# Designing a minibinder against the regulatory protein MarR

The target is the regulatory protein MarR from Gemmatimonadaceae.

Target sequence: MTSRLQVELKQTKPFPSRASEATLGLLRTAAIIEHAQQEALRPFGITGTQYNVLRILRGAGDAGLCGREVGERMITRVPDIPRLLERMEEAGLINRTRDSDDRRHVIARITAAGLRVIDDVAPVLDALERRFFGDVAPELVDGLIDALDEVRAR

Starting binder: EYEFLERKFPGLYRKLLRAFENGDEEKFIDYLYDLDDDILQYFMDLKEEAGGDEEALEEIRAEKKRQLEPLYEIADEFYEELEEEEERR

Co-folded model of the target and the binder:
């Protein structure tokens, strides 16, 4: 029996292993979700990466975070965090000031405008999550989380 | 184009370029963040000196953008080369 993923990719040969199929399935699923998120965010004028920064800085609150700390908390590795933060500050979504305790660090904080973007986007992203996972059995979602946790530990 | 980095931050700039040449991602990232912080603070000092002079503040913003662009280009090039090495593995 040919796997659904094999059909979707139009592969003529079966996957060499279950691990190979899982790897490609993860990569394809991440790309599909990422694309859908980017399209959902387009009317709001922000990228998924920018949204991730906003969520991180909202969580940090008034304390804020330096650029290195933002980079460490990103879902994906983003090599140009300095440029990203500069663009977001220019757009008024964040602001940056000197660290009150150490003038050698620049601290980013979310602005009221950035918070409004999160609030405006939340319903659209909630709907997207329901589209992808709403009909997936809870025990399968739990199993997926557990498996992904183990894969990242390697 | 890189004259600002070399004149104002010669130590960090040379370290960044050496990390680039060696393909040392950890050091490159460290120097990139440190250099970015120093550049931002340089322009924060200029903004403080300008006070409420809106024309001077706008000139400072424009100059900051011009002087950060070369740093971003170096970072782009580094990560493009790093990705090419990973694809060959």

All structures and outcomes here come from computational predictions, not from measurements.

## Round 1: Tyr33Phe and Leu40Tyr

The binder gets phenylalanine in place of Tyr33, which rests against the target's Gly67, Arg68, Ile81 and Pro82, and tyrosine in place of Leu40, which touches target Arg96 and Val106. The model says the pair greatly weakens the interface, so the starting design stays.

Phe33 keeps the same neighbors, while Tyr40 adds hydrogen bonds to target Glu89 and the Arg96 backbone. Binder Met44 loses touch with target Val106, hinting that the larger ring disturbs nearby packing.

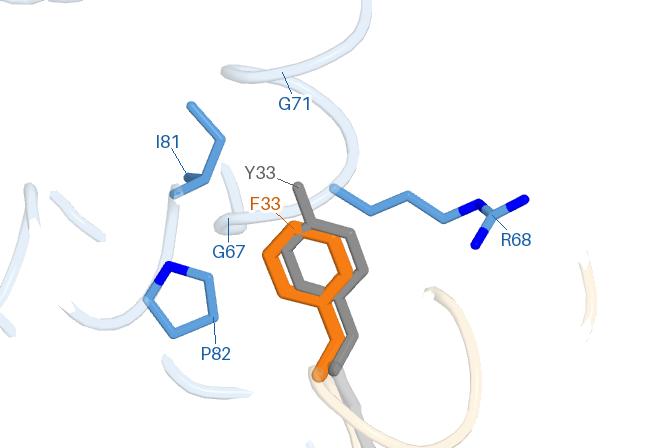
Phenylalanine in place of Tyr33 near target Arg68 and Pro82, with the old side chain gray, the new one orange and target residues blue. These views use one predicted model apiece and draw its polar contacts as dashes; the text follows the consensus of the predictions, so the two can differ.

## Round 2: Leu32Asn and Asp36His

Asparagine goes in place of Leu32 and histidine in place of Asp36, both of which touch target Pro82. With these substitutions, the binder is predicted to bind more tightly, and it becomes the best design so far.

Asn32 hydrogen-bonds to target Asp80, and His36 stays against Pro82. The new bond may help, as may removing a negative charge near Asp80, but the two effects cannot be separated.

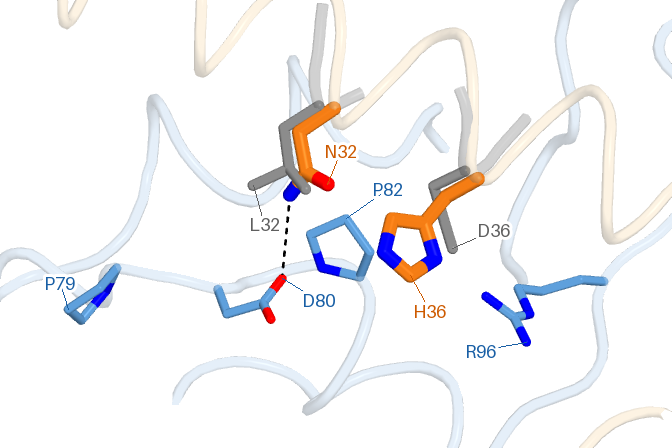
Asparagine in place of Leu32 and histidine in place of Asp36, near target Asp80 and Pro82.

## Round 3: Tyr33Asn and Ala75His

Next come asparagine in place of Tyr33, which spans target Gly67, Arg68, Ile81 and Pro82, and histidine in place of Ala75, which grazes target Asp80. Predicted binding remains comparable, and neither is kept.

Asn33 reaches only Pro82, while His75 leans on Asp80. A gain at one site might offset a loss at the other.

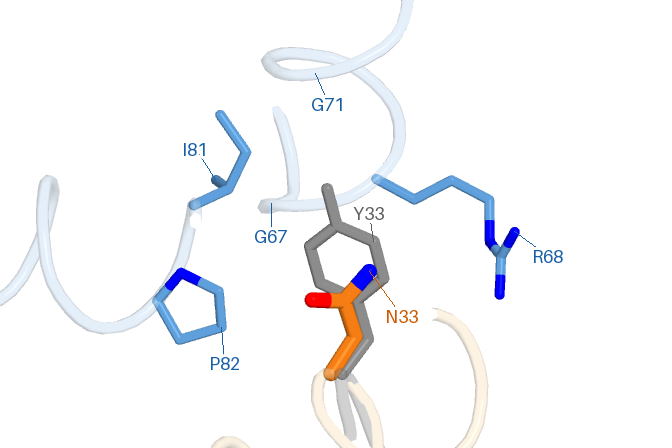
Asparagine in place of Tyr33, near target Arg68, Ile81 and Pro82.

## Round 4: Asn32Gly and Lys64Met

This round puts glycine in place of Asn32, the partner of target Asp80, and methionine in place of Lys64, which forms a salt bridge with target Glu86 but sits near the like-charged Arg96. The model says this weakens the interface, so both are dropped.

Gly32 makes no lasting contact, and Met64 only brushes Glu86. Either lost polar interaction could be responsible, and glycine also tends to destabilize helices.

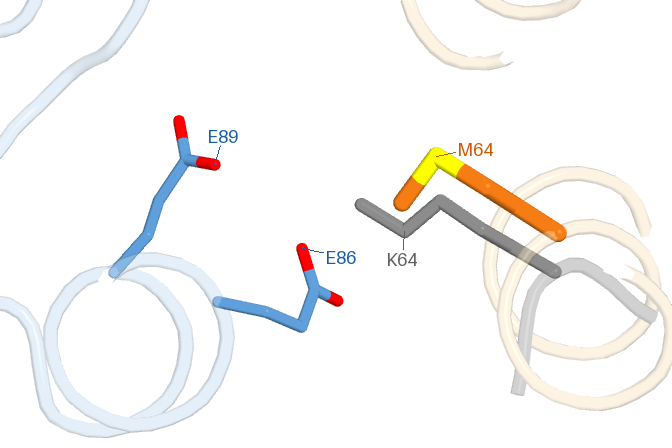
Methionine in place of Lys64, near target Glu86 and Glu89.

## Round 5: Asp34Leu and Tyr72Lys

The binder takes leucine in place of Asp34, which pairs with target Arg68, and lysine in place of Tyr72, which lies against target Arg83. With these changes, it is expected to bind less tightly, and the best design so far stands.

Leu34 gives up the salt bridge. Lys72 keeps the contact and backbone hydrogen bond with Arg83, but brings a positive charge beside it. Either change in charge could explain the decline.

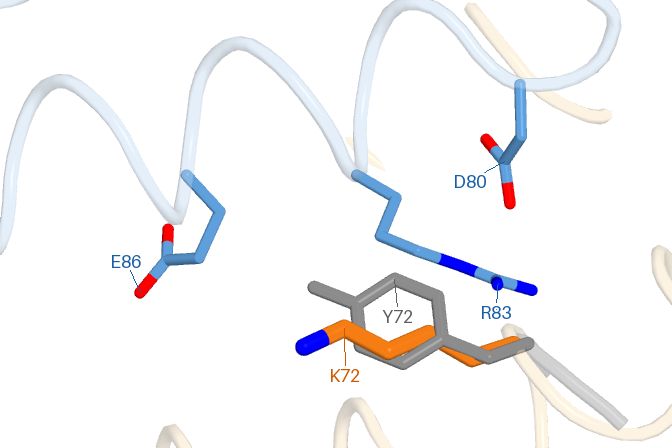
Lysine in place of Tyr72, near target Asp80, Arg83 and Glu86.

## Round 6: His36Arg and Asp38Glu

Arginine goes in place of His36, which touches target Pro82, and glutamate in place of Asp38, which has no regular partner on the target. Computed binding deteriorates sharply, and the pair is discarded.

Arg36 still touches Pro82 and gains a salt bridge to target Asp80, while Glu38 remains unengaged. These contacts do not explain the drop.

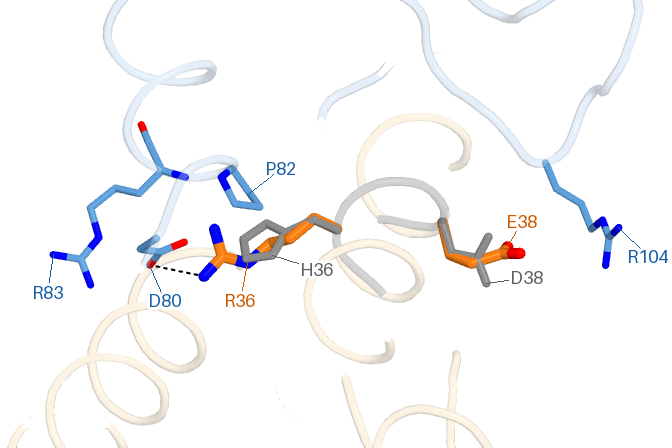
Arginine in place of His36 and glutamate in place of Asp38, with target Asp80, Pro82 and Arg104.

## Round 7: Gln41Leu and Ala75Val

Here the binder gets leucine in place of Gln41, which hydrogen-bonds to target Arg98 and the backbone of Arg103 and Arg104, and valine in place of Ala75, at the edge of target Asp80. The model says the pair strengthens the interface, making this the best design so far.

Leu41 loses those hydrogen bonds and nestles against target Arg98, Arg104 and Val106, while Val75 meets Asp80 more fully. Arginine's hydrocarbon stem can form a nonpolar surface with valine, which may suit leucine, though either substitution could carry the gain.

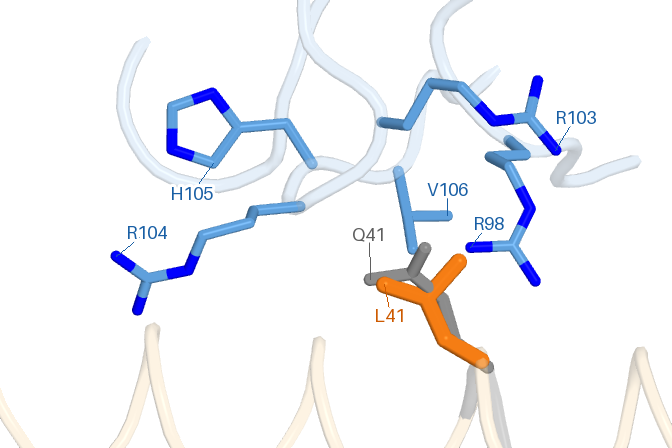
Leucine in place of Gln41, near target Arg98, Arg104 and Val106.

## Round 8: Ile29Leu and Asp38Tyr

Leucine goes in place of Ile29, which skims target Arg77, and tyrosine in place of the unengaged Asp38. With both, the binder is predicted to bind about as tightly, and neither is adopted.

Leu29 settles against target Pro79, and Tyr38 just reaches target Arg104. These contacts may be too peripheral to matter.

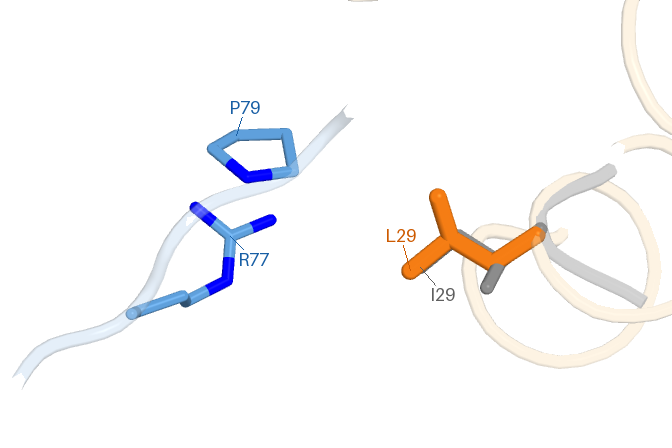
Leucine in place of Ile29, near target Arg77 and Pro79.

## Round 9: Asp38Ala and Lys65Ser

This round tries alanine in place of Asp38, still without a partner, and serine in place of Lys65, which touches target Glu90. Modelled binding remains comparable, so the round 7 design stays.

Ala38 makes no stable contact and Ser65 hardly reaches Glu90, suggesting that neither original side chain contributes much.

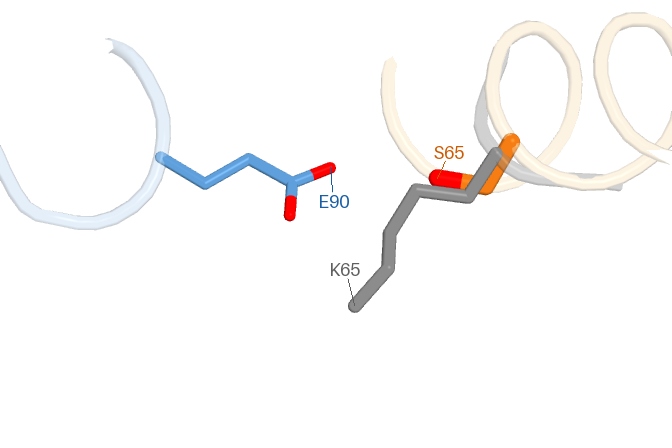
Serine in place of Lys65, near target Glu90.

## Round 10: Ile29Val and Glu49Ala

The binder receives valine in place of Ile29, in glancing contact with target Arg77, and alanine in place of Glu49, which does not engage the target. The model says the interface is left intact, and the best design so far is unchanged.

Neither new residue holds a target contact, so there was probably little to lose.

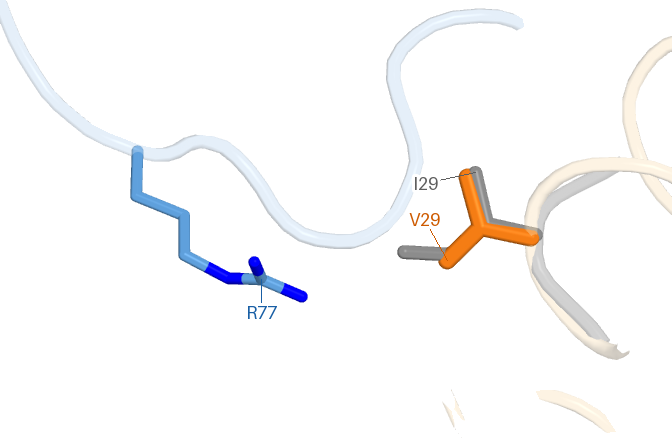
Valine in place of Ile29, with target Arg77.

## Round 11: Glu25Asp and Tyr72Arg

Aspartate goes in place of Glu25, which forms a salt bridge with target Arg77, and arginine in place of Tyr72, the neighbor of target Arg83. With this pair, the binder is predicted to bind less tightly, and both are dropped.

The shorter Asp25 loses Arg77, although the binder's own Glu86 picks it up. Arg72 sets a positive charge against Arg83, echoing round 5. Repulsion is a plausible shared cause, but neither round isolates it.

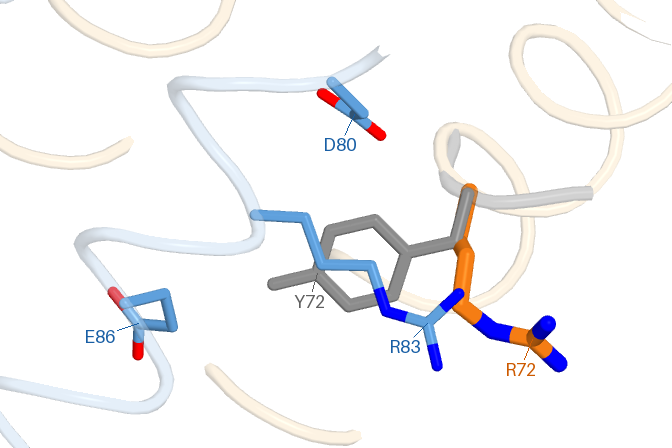
Arginine in place of Tyr72, near target Asp80, Arg83 and Glu86.

## Round 12: Met44Trp and Lys64His

Next are tryptophan in place of Met44, which covers target Thr97, Arg98 and Val106, and histidine in place of Lys64, the partner of target Glu86. Predicted binding stays about level, and neither is carried forward.

Trp44 extends its reach to target Arg96, while His64 lets go of the target. Broader packing may compensate for the missing salt bridge, or that bridge may matter little.

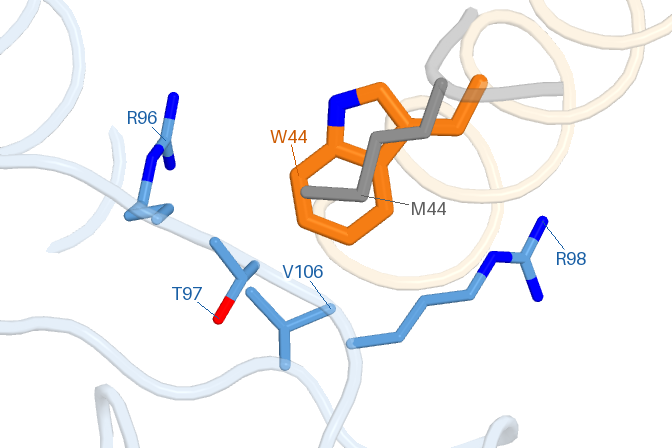
Tryptophan in place of Met44, near target Arg96, Thr97, Arg98 and Val106.

## Round 13: Asp30Glu and Tyr33Phe

Glutamate goes in place of Asp30, which pairs with target Arg68, and phenylalanine in place of Tyr33, on the target patch around Ile81. The model says the interface holds at about the same strength, so the round 7 design remains.

Glu30 keeps a backbone hydrogen bond to Arg68 but loses the salt bridge, and Phe33 preserves the ring's contacts. Its tolerance here points toward Tyr40 as the problem in round 1, although the surrounding sequence differs.

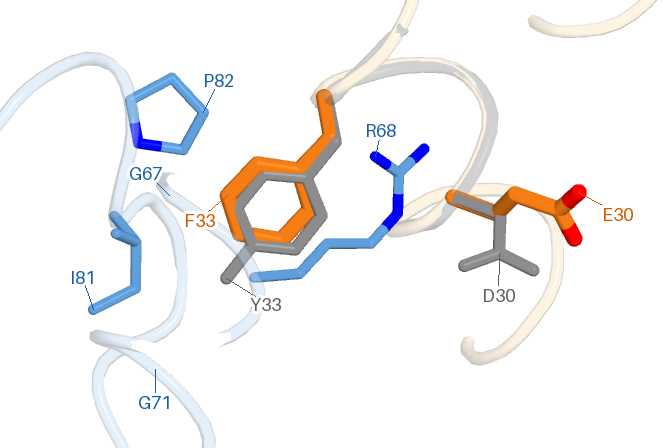
Glutamate in place of Asp30 and phenylalanine in place of Tyr33, near target Arg68, Ile81 and Pro82.

## Round 14: Met44Leu and Tyr79Glu

The binder gets leucine in place of Met44, which lies over target Thr97, Arg98 and Val106, and glutamate in place of Tyr79, which touches target Pro79. With these, it is expected to bind about as tightly, and neither is kept.

Leu44 only grazes target Arg96 and Arg98. Glu79 stays on Pro79 and adds a salt bridge to target Arg77, perhaps balancing the lost packing.

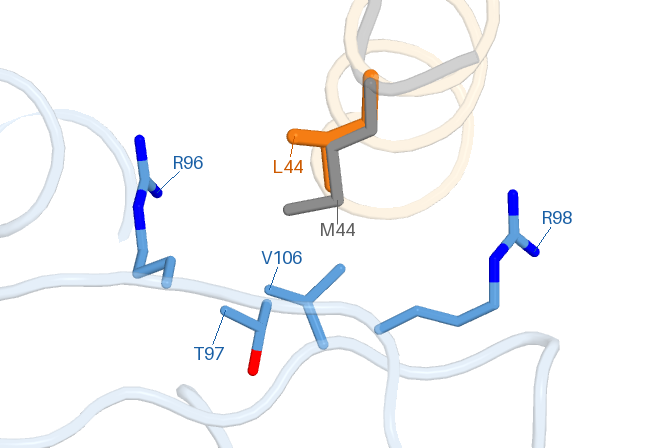
Leucine in place of Met44, near target Arg96, Arg98 and Val106.

## Round 15: Asp37Glu and Leu40Ala

Glutamate goes in place of Asp37, which touches target Val106, and alanine in place of Leu40, which meets target Arg96 and Val106. Computed binding remains comparable, and the best design so far stands.

Glu37 hydrogen-bonds to target His105 and the Val106 backbone, while Ala40 scarcely reaches Val106. The new bonds may make up for the smaller side chain.

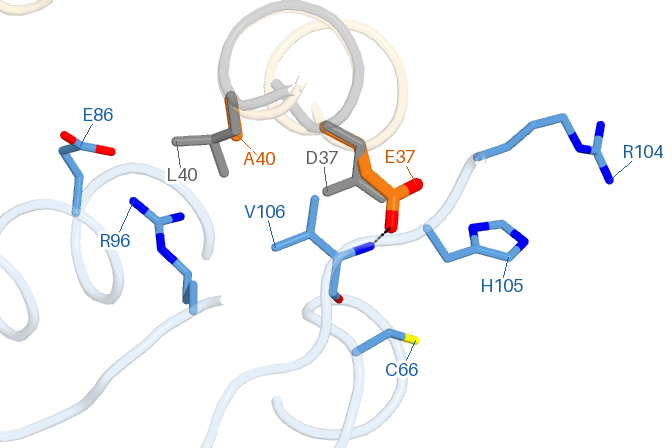
Glutamate in place of Asp37 and alanine in place of Leu40, near target Arg96, His105 and Val106.

## The final design: Asn32, His36, Leu41 and Val75

The overall best design carries the substitutions from rounds 2 and 7. Its interface is modelled with confidence and is predicted to be far better than the starting one.

Final sequence: EYEFLERKFPGLYRKLLRAFENGDEEKFIDYNYDLHDDILLYFMDLKEEAGGDEEALEEIRAEKKRQLEPLYEIVDEFYEELEEEEERR

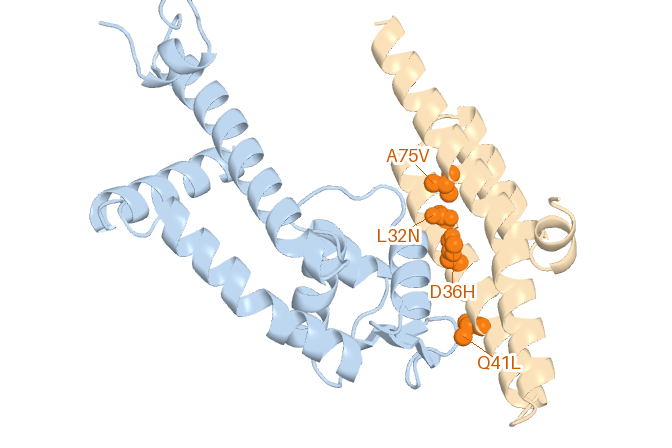
The final complex, with the target pale blue, the binder pale orange and side chains that differ from the start as orange spheres.

## What this target wants from a binder

The predictions favor a binder whose third and fourth helices meet this arginine-rich surface with both packing and acidic side chains. Nonpolar Leu40, Leu41 and Met44 gather around target Val106, and an aromatic ring at binder position 33 covers target Ile81 and Pro82. Near target Asp80 and Pro82, the favored set is a hydrogen-bonding Asn32, His36 and a compact Val75. The gains came in pairs, so no single substitution earns the credit.

Binder Glu25 pairs with target Arg77, Asp30 and Asp34 with Arg68, Asp45 with Arg98, and Asp76 with Arg83, beside the binder's uncharged Tyr72. Binder positions 29, 49 and 65 look permissive, and 44 accepts other nonpolar side chains.

The predictions disfavor designs with a positive charge at binder position 72, arginine at 36, tyrosine at 40 or glycine at 32, and those that lose the salt bridges at 25 or 34, though each was tested alongside another substitution. An extra hydrogen bond or salt bridge is no guarantee of tighter predicted binding, since the designs that fell furthest both gained such contacts.